# A nanobody against a mixed polar and apolar site on a bacterial aldolase

A surface that mixes exposed leucines with acidic and basic side chains poses an awkward chemical problem. Covering its hydrocarbon also strips water from the nearby charges, so a binder must balance one against the other. The site here belonged to a putative bacterial 4-hydroxy-4-methyl-2-oxoglutarate aldolase, and the binder was a 122-residue nanobody. The structures and binding effects, however plausible, were all computed and never measured.

Target sequence: MFVVNDMPAQIDGRIVTELEQTCVSTLGHLRDHGFALGLQANKRPLKFVGTAVTVRIPHLDSTAVHMAVDMLRPGDVLVVDQSGDRQRSCFGGLVSYTAKARGAVGAVIDGSINDHDETLAYDFPVISRGFSPLTTRIGGIEGAINVPVTIAGAVVHPGDVVFADSDGAAFLTPEEAVGLGALLKSKEDAEIPARDSISAGGSLAEFSGAASHRP

Starting nanobody: QVQLQESGGGLVQPGGSLRLSCAASGFSISNYLMYWVRQAPGEGREWVSVIDPGGTGIYYADSVKGRFTIARDNVKNTLYLLMDSLKSDDTAVYYCAALNENLDRSEREFHWGQGTQVTVSS

Modelled complex:
């Protein structure tokens, strides 16, 4: 049985522009949840921000991934939950080619990918568990498109903001993402004077507050 | 019981200033992103400003940059908005809001105040 829900509203371009100027790890200073942990980038540097189009597949069967990639729009991010299978690849060269042709800005796969050389040649950014030559197949068994999914410890809904760079991916609701990129940039810019101070012999521990915990 | 209570609104002439306060009770704001949001009659919400728990990460909407200043006092458990050079377009109900980023997505919700009216007219 296949569930195919409507495509979500795309996130505001201002959110994209602002988050593209900041680091995912700066968000990591503010919160403990919403990070896809243990995934890795297929290339470095990597940066993309876009609208989550979610897919849940059973292990072995990538039928719904192929259905979903045809539905992508410019600015979308494909987000695939492979139901706990970390070994099989559901995202290869033809899938990445199609995603790029549809204008997708990247993918986050809680599972493996294949055809690394081909996908790299397309310059298509993917965050995944790694590479595997052991593929999924078109089995026609089941799948769901645009449902809530779990991606490496994070709950992701269709239409969520995908915020990704070389360190990994985080997920935000569209509402909480308003103004967040500018706020994160402000925090990053506050570090510029600290670098000058450190070059002149200043203390990192004093700047960060760690020094207050010395025994 | 979680509450946010705004105060300091009122009637002011163009070019004037106001200082809004938002007192929190039933929780500590020290771990929250704190927001000012305004809504003029017949319009949608406008996210005016956000400040992070440490006070170093700040956002302002373009419509208020250079005129408004957000500040927080975690000891007094209070959020502030200093509004200078007020224009008629700033007339709105101003709401204080809090978001705890440490909760799971399904449990993250904004806590909202009741709002305070700001009216800028000659």
């Amino acid at each position: 049985m296949f569930v195919v829900n409507d495509m979500p509203a795309q996130i505001d371009g201002r959110i994209v522009t602002e988050l593209e100027q900041t680091c995912v790890s700066t968000l990591g200073h503010l919160r403990d949840h919403g990070f896809a942990l243990g995934l890795q980038a297929n290339k470095r540097p990597l940066k993309f921000v876009g609208t989550a189009v979610t897919v849940r597949i059973p292990h072995l069967d990538s039928t719904a991934v192929h259905m979903a990639v045809d539905m992508l729009r410019p600015g979308d991010v494909l987000v695939v939950d492979q139901s706990g299978d970390r070994q099989r690849s559901c995202f290869g060269g033809l899938v990445s080619y199609t995603a790029k042709a549809r204008g997708a800005v990247g993918a986050v796969i809680d599972g493996s990918i294949n055809d690394h050389d081909e996908t790299l040649a397309y310059d298509f950014p993917v965050i995944s568990r790694g590479f595997s030559p052991l593929t999924t197949r078109i089995g026609g068994i089941e799948g769901a498109i645009n449902v809530p999914v779990t991606i490496a410890g994070a709950v992701v809904h269709p239409g969520d903001v995908v915020f990704a760079d070389s360190d990994g991916a985080a997920f935000l609701t569209p509402e909480e993402a308003v103004g967040l990129g500018a706020l994160l940039k402000s925090k990053e810019d506050a570090e510029i004077p600290a670098r000058d101070s450190i070059s002149a012999g200043g203390s990192l521990a004093e700047f960060s507050g760690a020094a207050s915990h010395r025994p | 019981q979680v509450q946010l209570q705004e105060s300091g609104g009122g009637l002011v002439q163009p070019g004037g200033s106001l200082r809004l306060s938002c007192a929190a009770s039933g929780f500590s704001i020290s771990n929250y992103l704190m927001y000012w949001v305004r809504q003029a009659p017949g319009e949608g919400r406008e996210w005016v400003s956000v400040i992070d728990p440490g006070g170093t990460g700040i956002y302002y909407a373009d419509s208020v940059k250079g005129r408004f200043t957000i500040a927080r006092d975690n000891v007094k458990n209070t959020l502030y908005l200093l509004m200078d050079s007020l224009k008629s377009d700033d007339t709105a109900v101003y709401y204080c809001a809090a978001l705890n980023e440490n909760l799971d997505r399904s449990e993250r919700e904004f806590h909202w105040g009741q709002g305070t009216q700001v009216t800028v007219s000659s």

Numbering runs sequentially along each chain and follows no antibody scheme. Each trial was built on the best design so far and compared with it.

## CDR2 and the helix bearing Lys187

The first trial was D52N. In CDR2, the binder's Asp52 lay against target Leu183 and formed a salt bridge with target Lys187. Predicted affinity was severely compromised. The variant could not be placed reliably on the target, leaving no new contacts to read. Asparagine has nearly the shape of aspartate but no charge, so the lost salt bridge was the likeliest cause.

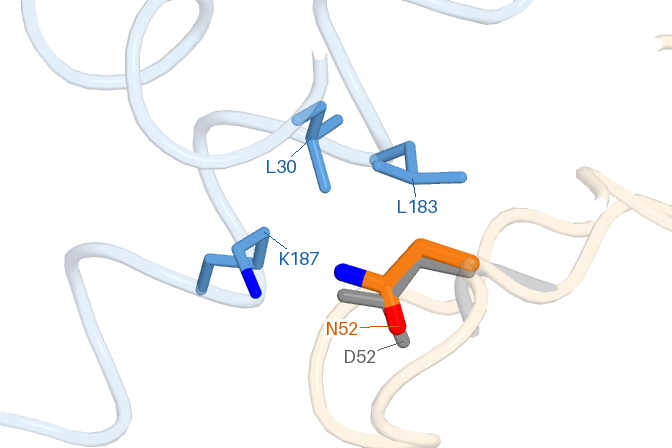
D52N laid onto the earlier design's pose, with the old side chain in gray, the new one in orange, and target Leu30, Leu183 and Lys187 in blue. Only one of the repeated predictions is pictured each time, with dashes for its possible hydrogen bonds; some don't hold up in repeat predictions, and the text doesn't count them.

## CDR3, the Arg31 loop and the neighboring strands

Trial 2 combined L103K and R105F in CDR3. Leu103 only grazed target His33, whereas Arg105 rested on target Val155 and His157, hydrogen-bonded to that histidine and paired with Asp160. By the model's reckoning, this variant was a far weaker binder than the starting design. No trustworthy binding geometry emerged. I suspect the loss of arginine, since phenylalanine cannot replace its polar interactions, but neither substitution was tested alone.

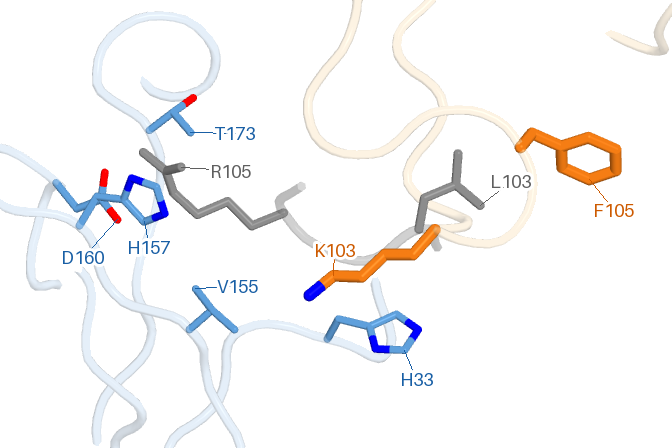
L103K and R105F superposed on the earlier pose, with target His33, Val155, His157 and Asp160.

Trial 3 was E101F. The binder's Glu101 leaned on target Arg31 and formed a salt bridge with it, while also sitting close to the like charge of target Glu176. With E101F built in, the target was predicted to find the nanobody a far tighter partner, and the substitution was carried forward.

The ring settled against target Leu27, Leu30 and Leu180, as well as Arg31 and Glu176. Next door, binder Asn102 gave up a backbone hydrogen bond to target His33, met Arg31, and hydrogen-bonded to the backbone and side chain of Asp32. Covering the leucines and removing an acid from beside Glu176 probably more than repaid the lost salt bridge. An ion pair alone is no proof that a residue suits its surroundings.

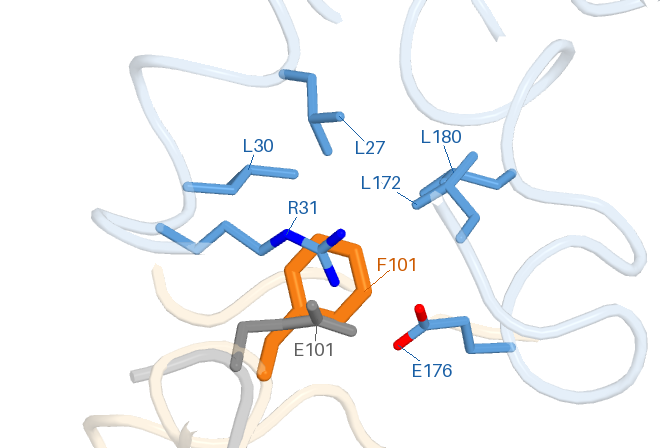
E101F among target Leu27, Leu30, Arg31, Glu176 and Leu180.

Trial 4, N102R, replaced that neighboring asparagine, with its packing against target Arg31 and Asp32 and its hydrogen bonds to the latter. The computed verdict was a gain, and Arg102 joined Phe101 in the best design so far. The arginine lay along target Leu30 and Asp32, formed a salt bridge with Asp32 and hydrogen-bonded to the backbone of His29. Elsewhere, binder Asp104 met target His33, and binder Arg105 traded contact with target Thr173 for a hydrogen bond to the Val155 backbone. Arginine's length and charge plausibly let it engage an acid and the main chain together.

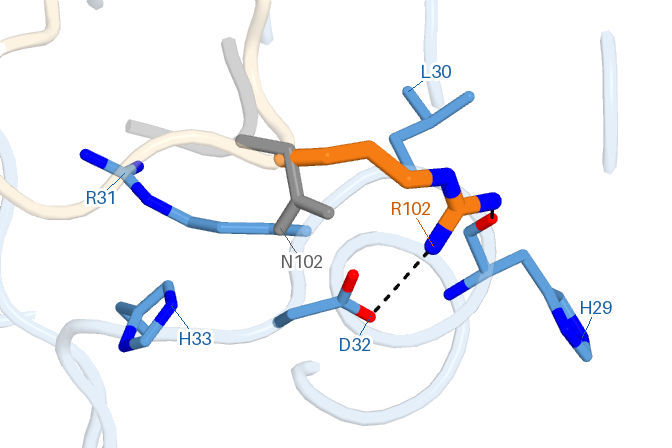
N102R beside target His29, Leu30, Arg31, Asp32 and His33.

In trial 5, R102I put a branched hydrocarbon in place of the arginine that touched target His29, Leu30 and Asp32. After this substitution, the nanobody was expected to bind more loosely. Ile102 touched only Asp32, and the hydrogen bond from binder Arg105 moved from the target's Val155 backbone to His157. The cost probably came from losing arginine's polar contacts, which isoleucine cannot make.

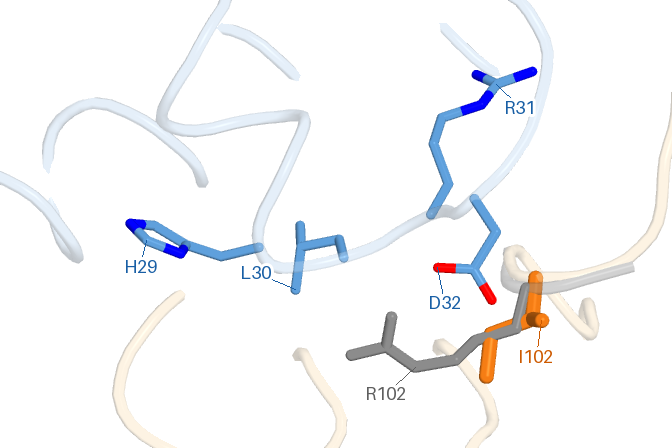
R102I with target His29, Leu30, Arg31 and Asp32.

Trial 6, R102E, reversed the charge of the same binder residue, the salt-bridge partner of target Asp32. Modelled affinity was compromised. Glu102 lay against target Arg31 but brought its carboxylate near that of Asp32, and binder Arg105 switched partners as in the previous trial. An attraction had presumably become a repulsion.

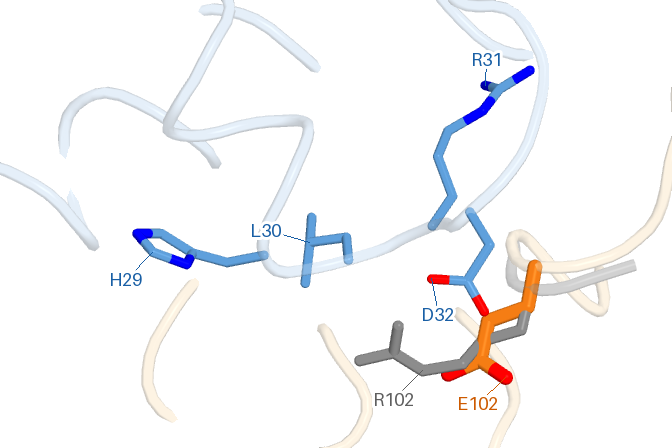
R102E next to the target segment from His29 to Asp32.

Trial 7 was R102F, which set an aromatic ring where arginine had bridged the target's Asp32 and His29 backbone. The model reckoned this variant a far weaker binder than the best design so far, so Arg102 stayed. Phe102 covered target Leu30, Arg31 and Asp32, and binder Arg105 again moved its hydrogen bond to target His157. All three replacements lacked arginine's salt bridge and hydrogen bond, but the contacts did not explain why phenylalanine fared worst. Perhaps it screened Asp32 from water without offering a polar partner.

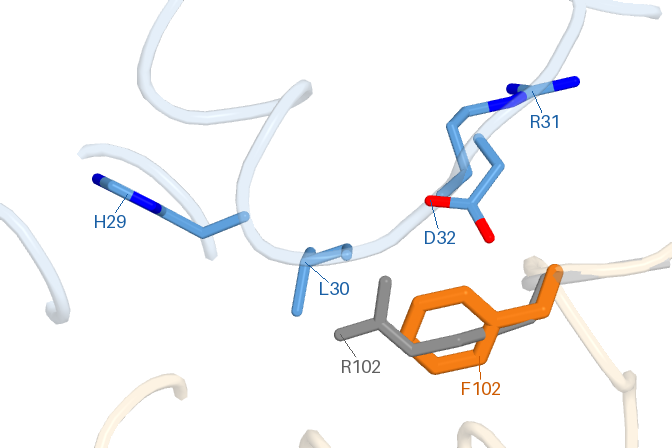
R102F alongside target His29, Leu30, Arg31 and Asp32.

## The face spanning target Glu175 to Lys187

Trial 8 paired D52I with R108K. Binder Asp52 touched target Leu183 and paired with Lys187, while Arg108, in CDR3, formed a salt bridge with target Glu176 near the like charge of Arg31. With both substitutions in place, the target was predicted to find the nanobody a far looser partner. The model gave no dependable pose. The result echoed the earlier removal of charge at position 52, though the change to lysine at 108 could also have contributed.

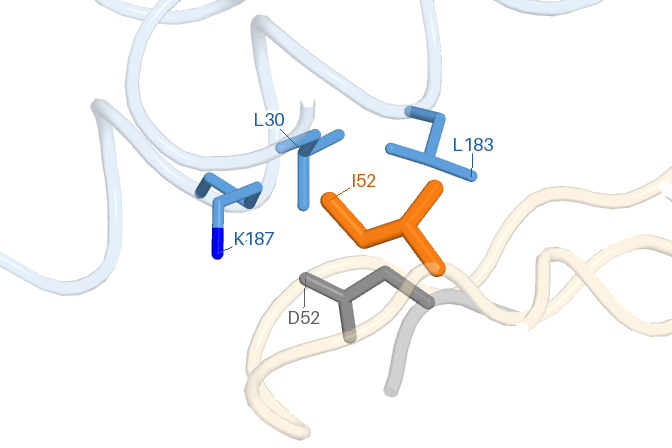
D52I overlaid on the earlier pose, with target Leu30, Leu183 and Lys187.

Trial 9 combined V50L in CDR2 with D104Q in CDR3. Val50 had rested on target Leu183, and Asp104 on target His33. The predicted verdict on the pair was a gain, and both were carried forward. Leu50 reached target Gly179 as well as Leu183, while Gln104 stayed on His33. The binder's framework Arg45 gained a salt bridge with target Glu175, and its Arg105 lost the hydrogen bond to the target's Val155 backbone. Glycine leaves room on the target's surface that the longer leucine may have filled, but the credit could not be divided between the substitutions.

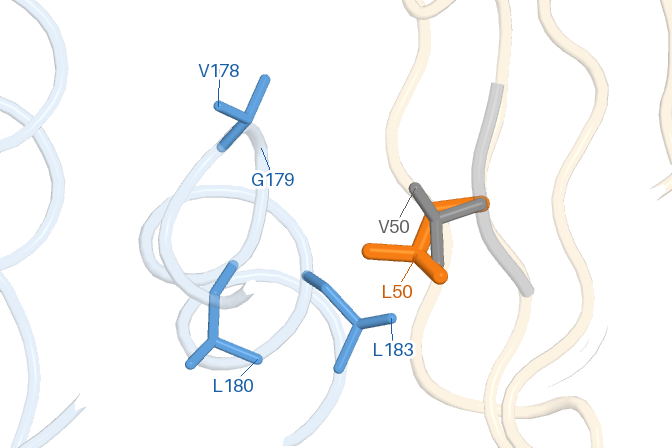
V50L with target Val178, Gly179, Leu180 and Leu183.

Trial 10, R108G, removed the binder side chain that paired with target Glu176 close to Arg31. Afterward, the nanobody was expected to bind much more loosely. Gly108 made no lasting contact with the target. Binder Arg105 also shifted, leaving target Val155 to touch Thr173 and hydrogen-bond to His157. The salt bridge had apparently outweighed any repulsion from Arg31, and glycine may also have made CDR3 more flexible.

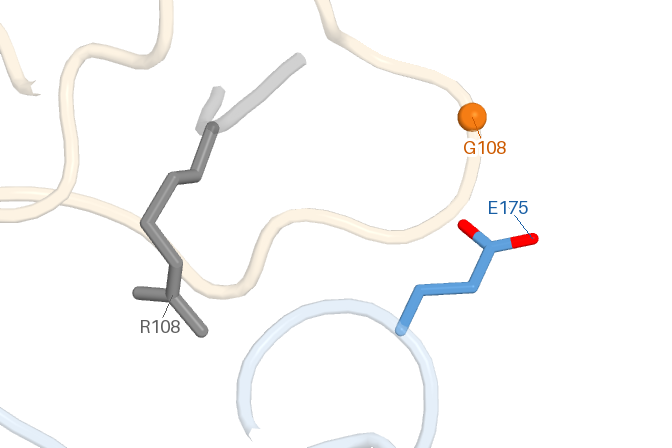
R108G with the old binder laid onto the new pose, and target Glu175.

Trial 11, R108Q, exchanged the same partner of target Glu176 for a neutral amide. Predicted affinity was again severely compromised. Gln108 did hydrogen-bond to Glu176, while binder Arg102 lost its bond to the target's His29 backbone. Taken with the glycine result, this suggested that position 108 depended on arginine's charge or reach, for which a neutral hydrogen bond was a poor replacement.

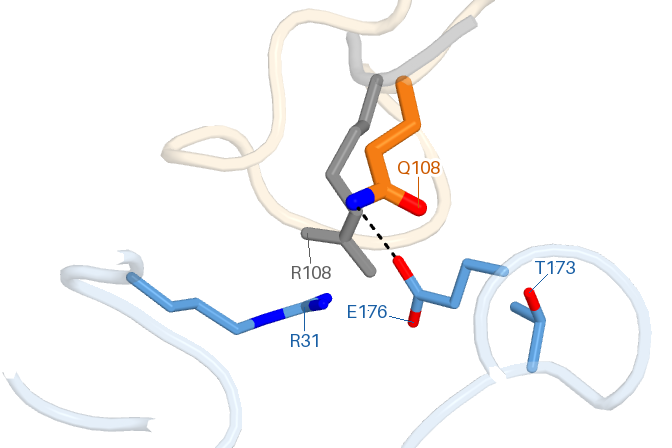
R108Q with target Arg31, Thr173 and Glu176.

Trial 12 joined I58T to R108P. In CDR2, Ile58 hydrogen-bonded through its backbone to target Ser186, and in CDR3, Arg108 held its salt bridge to target Glu176. By the model's reckoning, the variant was a far weaker binder than the best design so far. Its position on the target was too uncertain to interpret. Proline removes the charge and constrains the backbone, which made R108P the likelier culprit, although its share was not isolated.

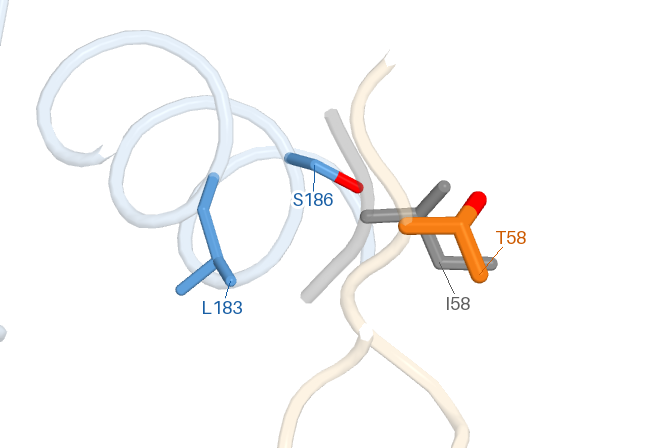
I58T placed on the earlier pose, with target Leu183 and Ser186.

Trial 13 was T56D, at another CDR2 residue whose backbone hydrogen-bonded to target Ser186. With this substitution, the target was predicted to find the nanobody an essentially unchanged partner, and Thr56 was retained. Asp56 kept the backbone bond and added a salt bridge to target Lys187. That lysine already had a partner in binder Asp52, so another acid may have earned no more than it cost to desolvate.

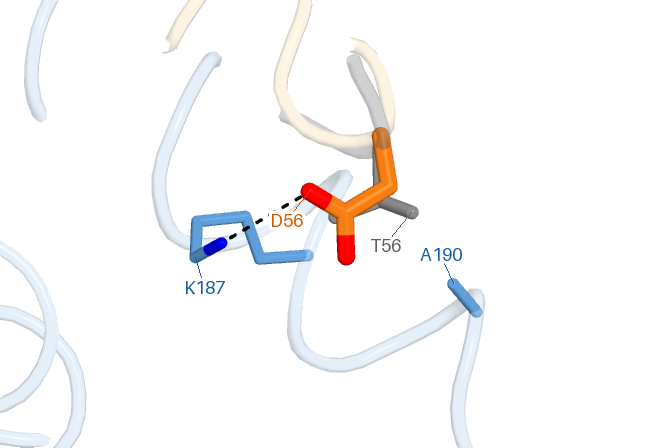
T56D with target Lys187 and Ala190.

Trial 14, F110R, replaced a CDR3 ring that lay against target Glu175. The computed verdict was a loss. Arg110 formed a salt bridge with Glu175, binder Thr56 met target Ala190, and binder Arg102 gained a main-chain hydrogen bond to the backbone of target Leu30. However, binder Arg105 lost its packing against target Val155 and His157. With Glu175 already paired to binder Arg45, the new bridge probably could not repay the packing given up.

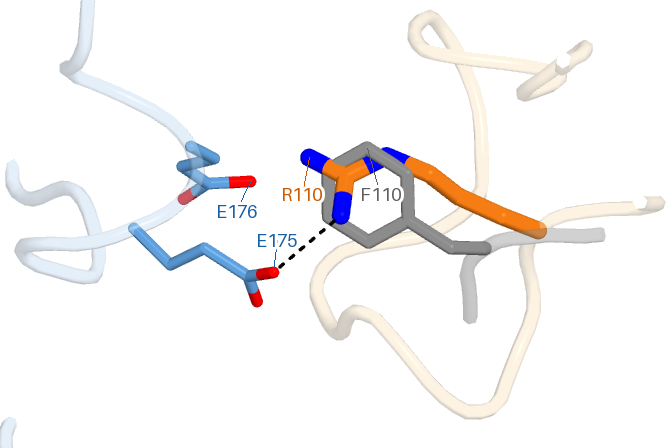
F110R with target Glu175 and Glu176.

## The contacts at target Ser186 and Asp32

Trial 15 combined I58T and R102F. The backbone of binder Ile58 bonded to target Ser186, and binder Arg102 engaged target His29, Leu30 and Asp32. After these substitutions, the nanobody was expected to bind more loosely, and neither was kept. Thr58 preserved the backbone bond, while binder Thr56 swapped its own bond to Ser186 for one to target Lys187. Phe102 again covered target Leu30, Arg31 and Asp32 without arginine's polar contacts, the probable source of the loss. The drop was milder than with R102F alone, but the parent design differed, so I would not read this as a rescue by I58T.

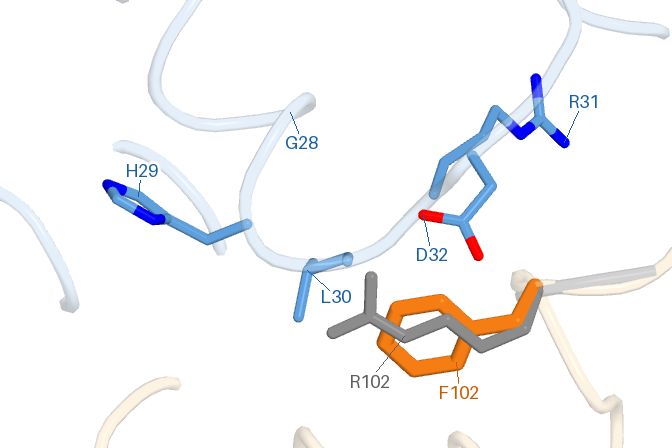
R102F with the target segment from Gly28 to Asp32.

## The whole interface

The best design overall came from trial 9 and carried V50L, E101F, N102R and D104Q. It was predicted to bind far better than the start, with a confidently modelled interface.

Final nanobody: QVQLQESGGGLVQPGGSLRLSCAASGFSISNYLMYWVRQAPGEGREWVSLIDPGGTGIYYADSVKGRFTIARDNVKNTLYLLMDSLKSDDTAVYYCAALNFRLQRSEREFHWGQGTQVTVSS

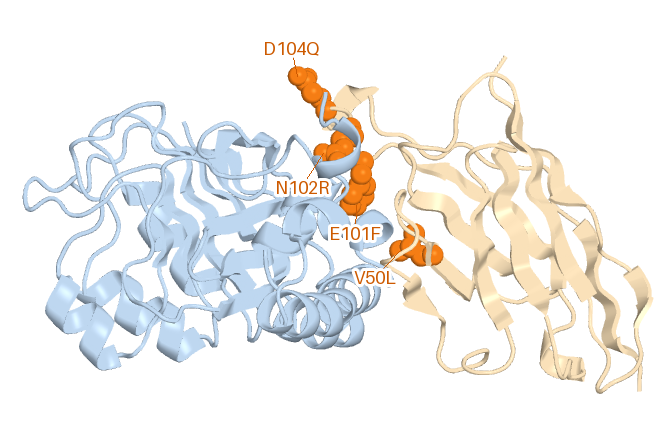
The final complex, with the target in pale blue, the binder in pale orange, and side chains that differ from the start as orange spheres.

The predictions favored apolar side chains over the target's leucines. Phenylalanine at binder position 101, against target Leu27, Leu30 and Leu180, gave the largest gain. Leucine at 50, over target Gly179 and Leu183, was favored only as tested, together with Gln104. Phe110 was better kept than exchanged for arginine.

Around that packing, the predictions favored specific charges on the binder: Asp52 for target Lys187, Arg102 for Asp32 and the His29 backbone, and Arg108 for Glu176. Arg105, facing target Asp160, probably belonged with them, though it was never changed alone. The binder's Arg45, Trp47, Tyr59 and Asp62 also made contacts but went untested, and positions 56 and 58 held target Ser186 through their backbones.

The changes to avoid, on these predictions, were neutralizing position 52 or 108 and putting an acid or a hydrophobe at 102. Extra salt bridges to target residues that already had partners brought no predicted benefit.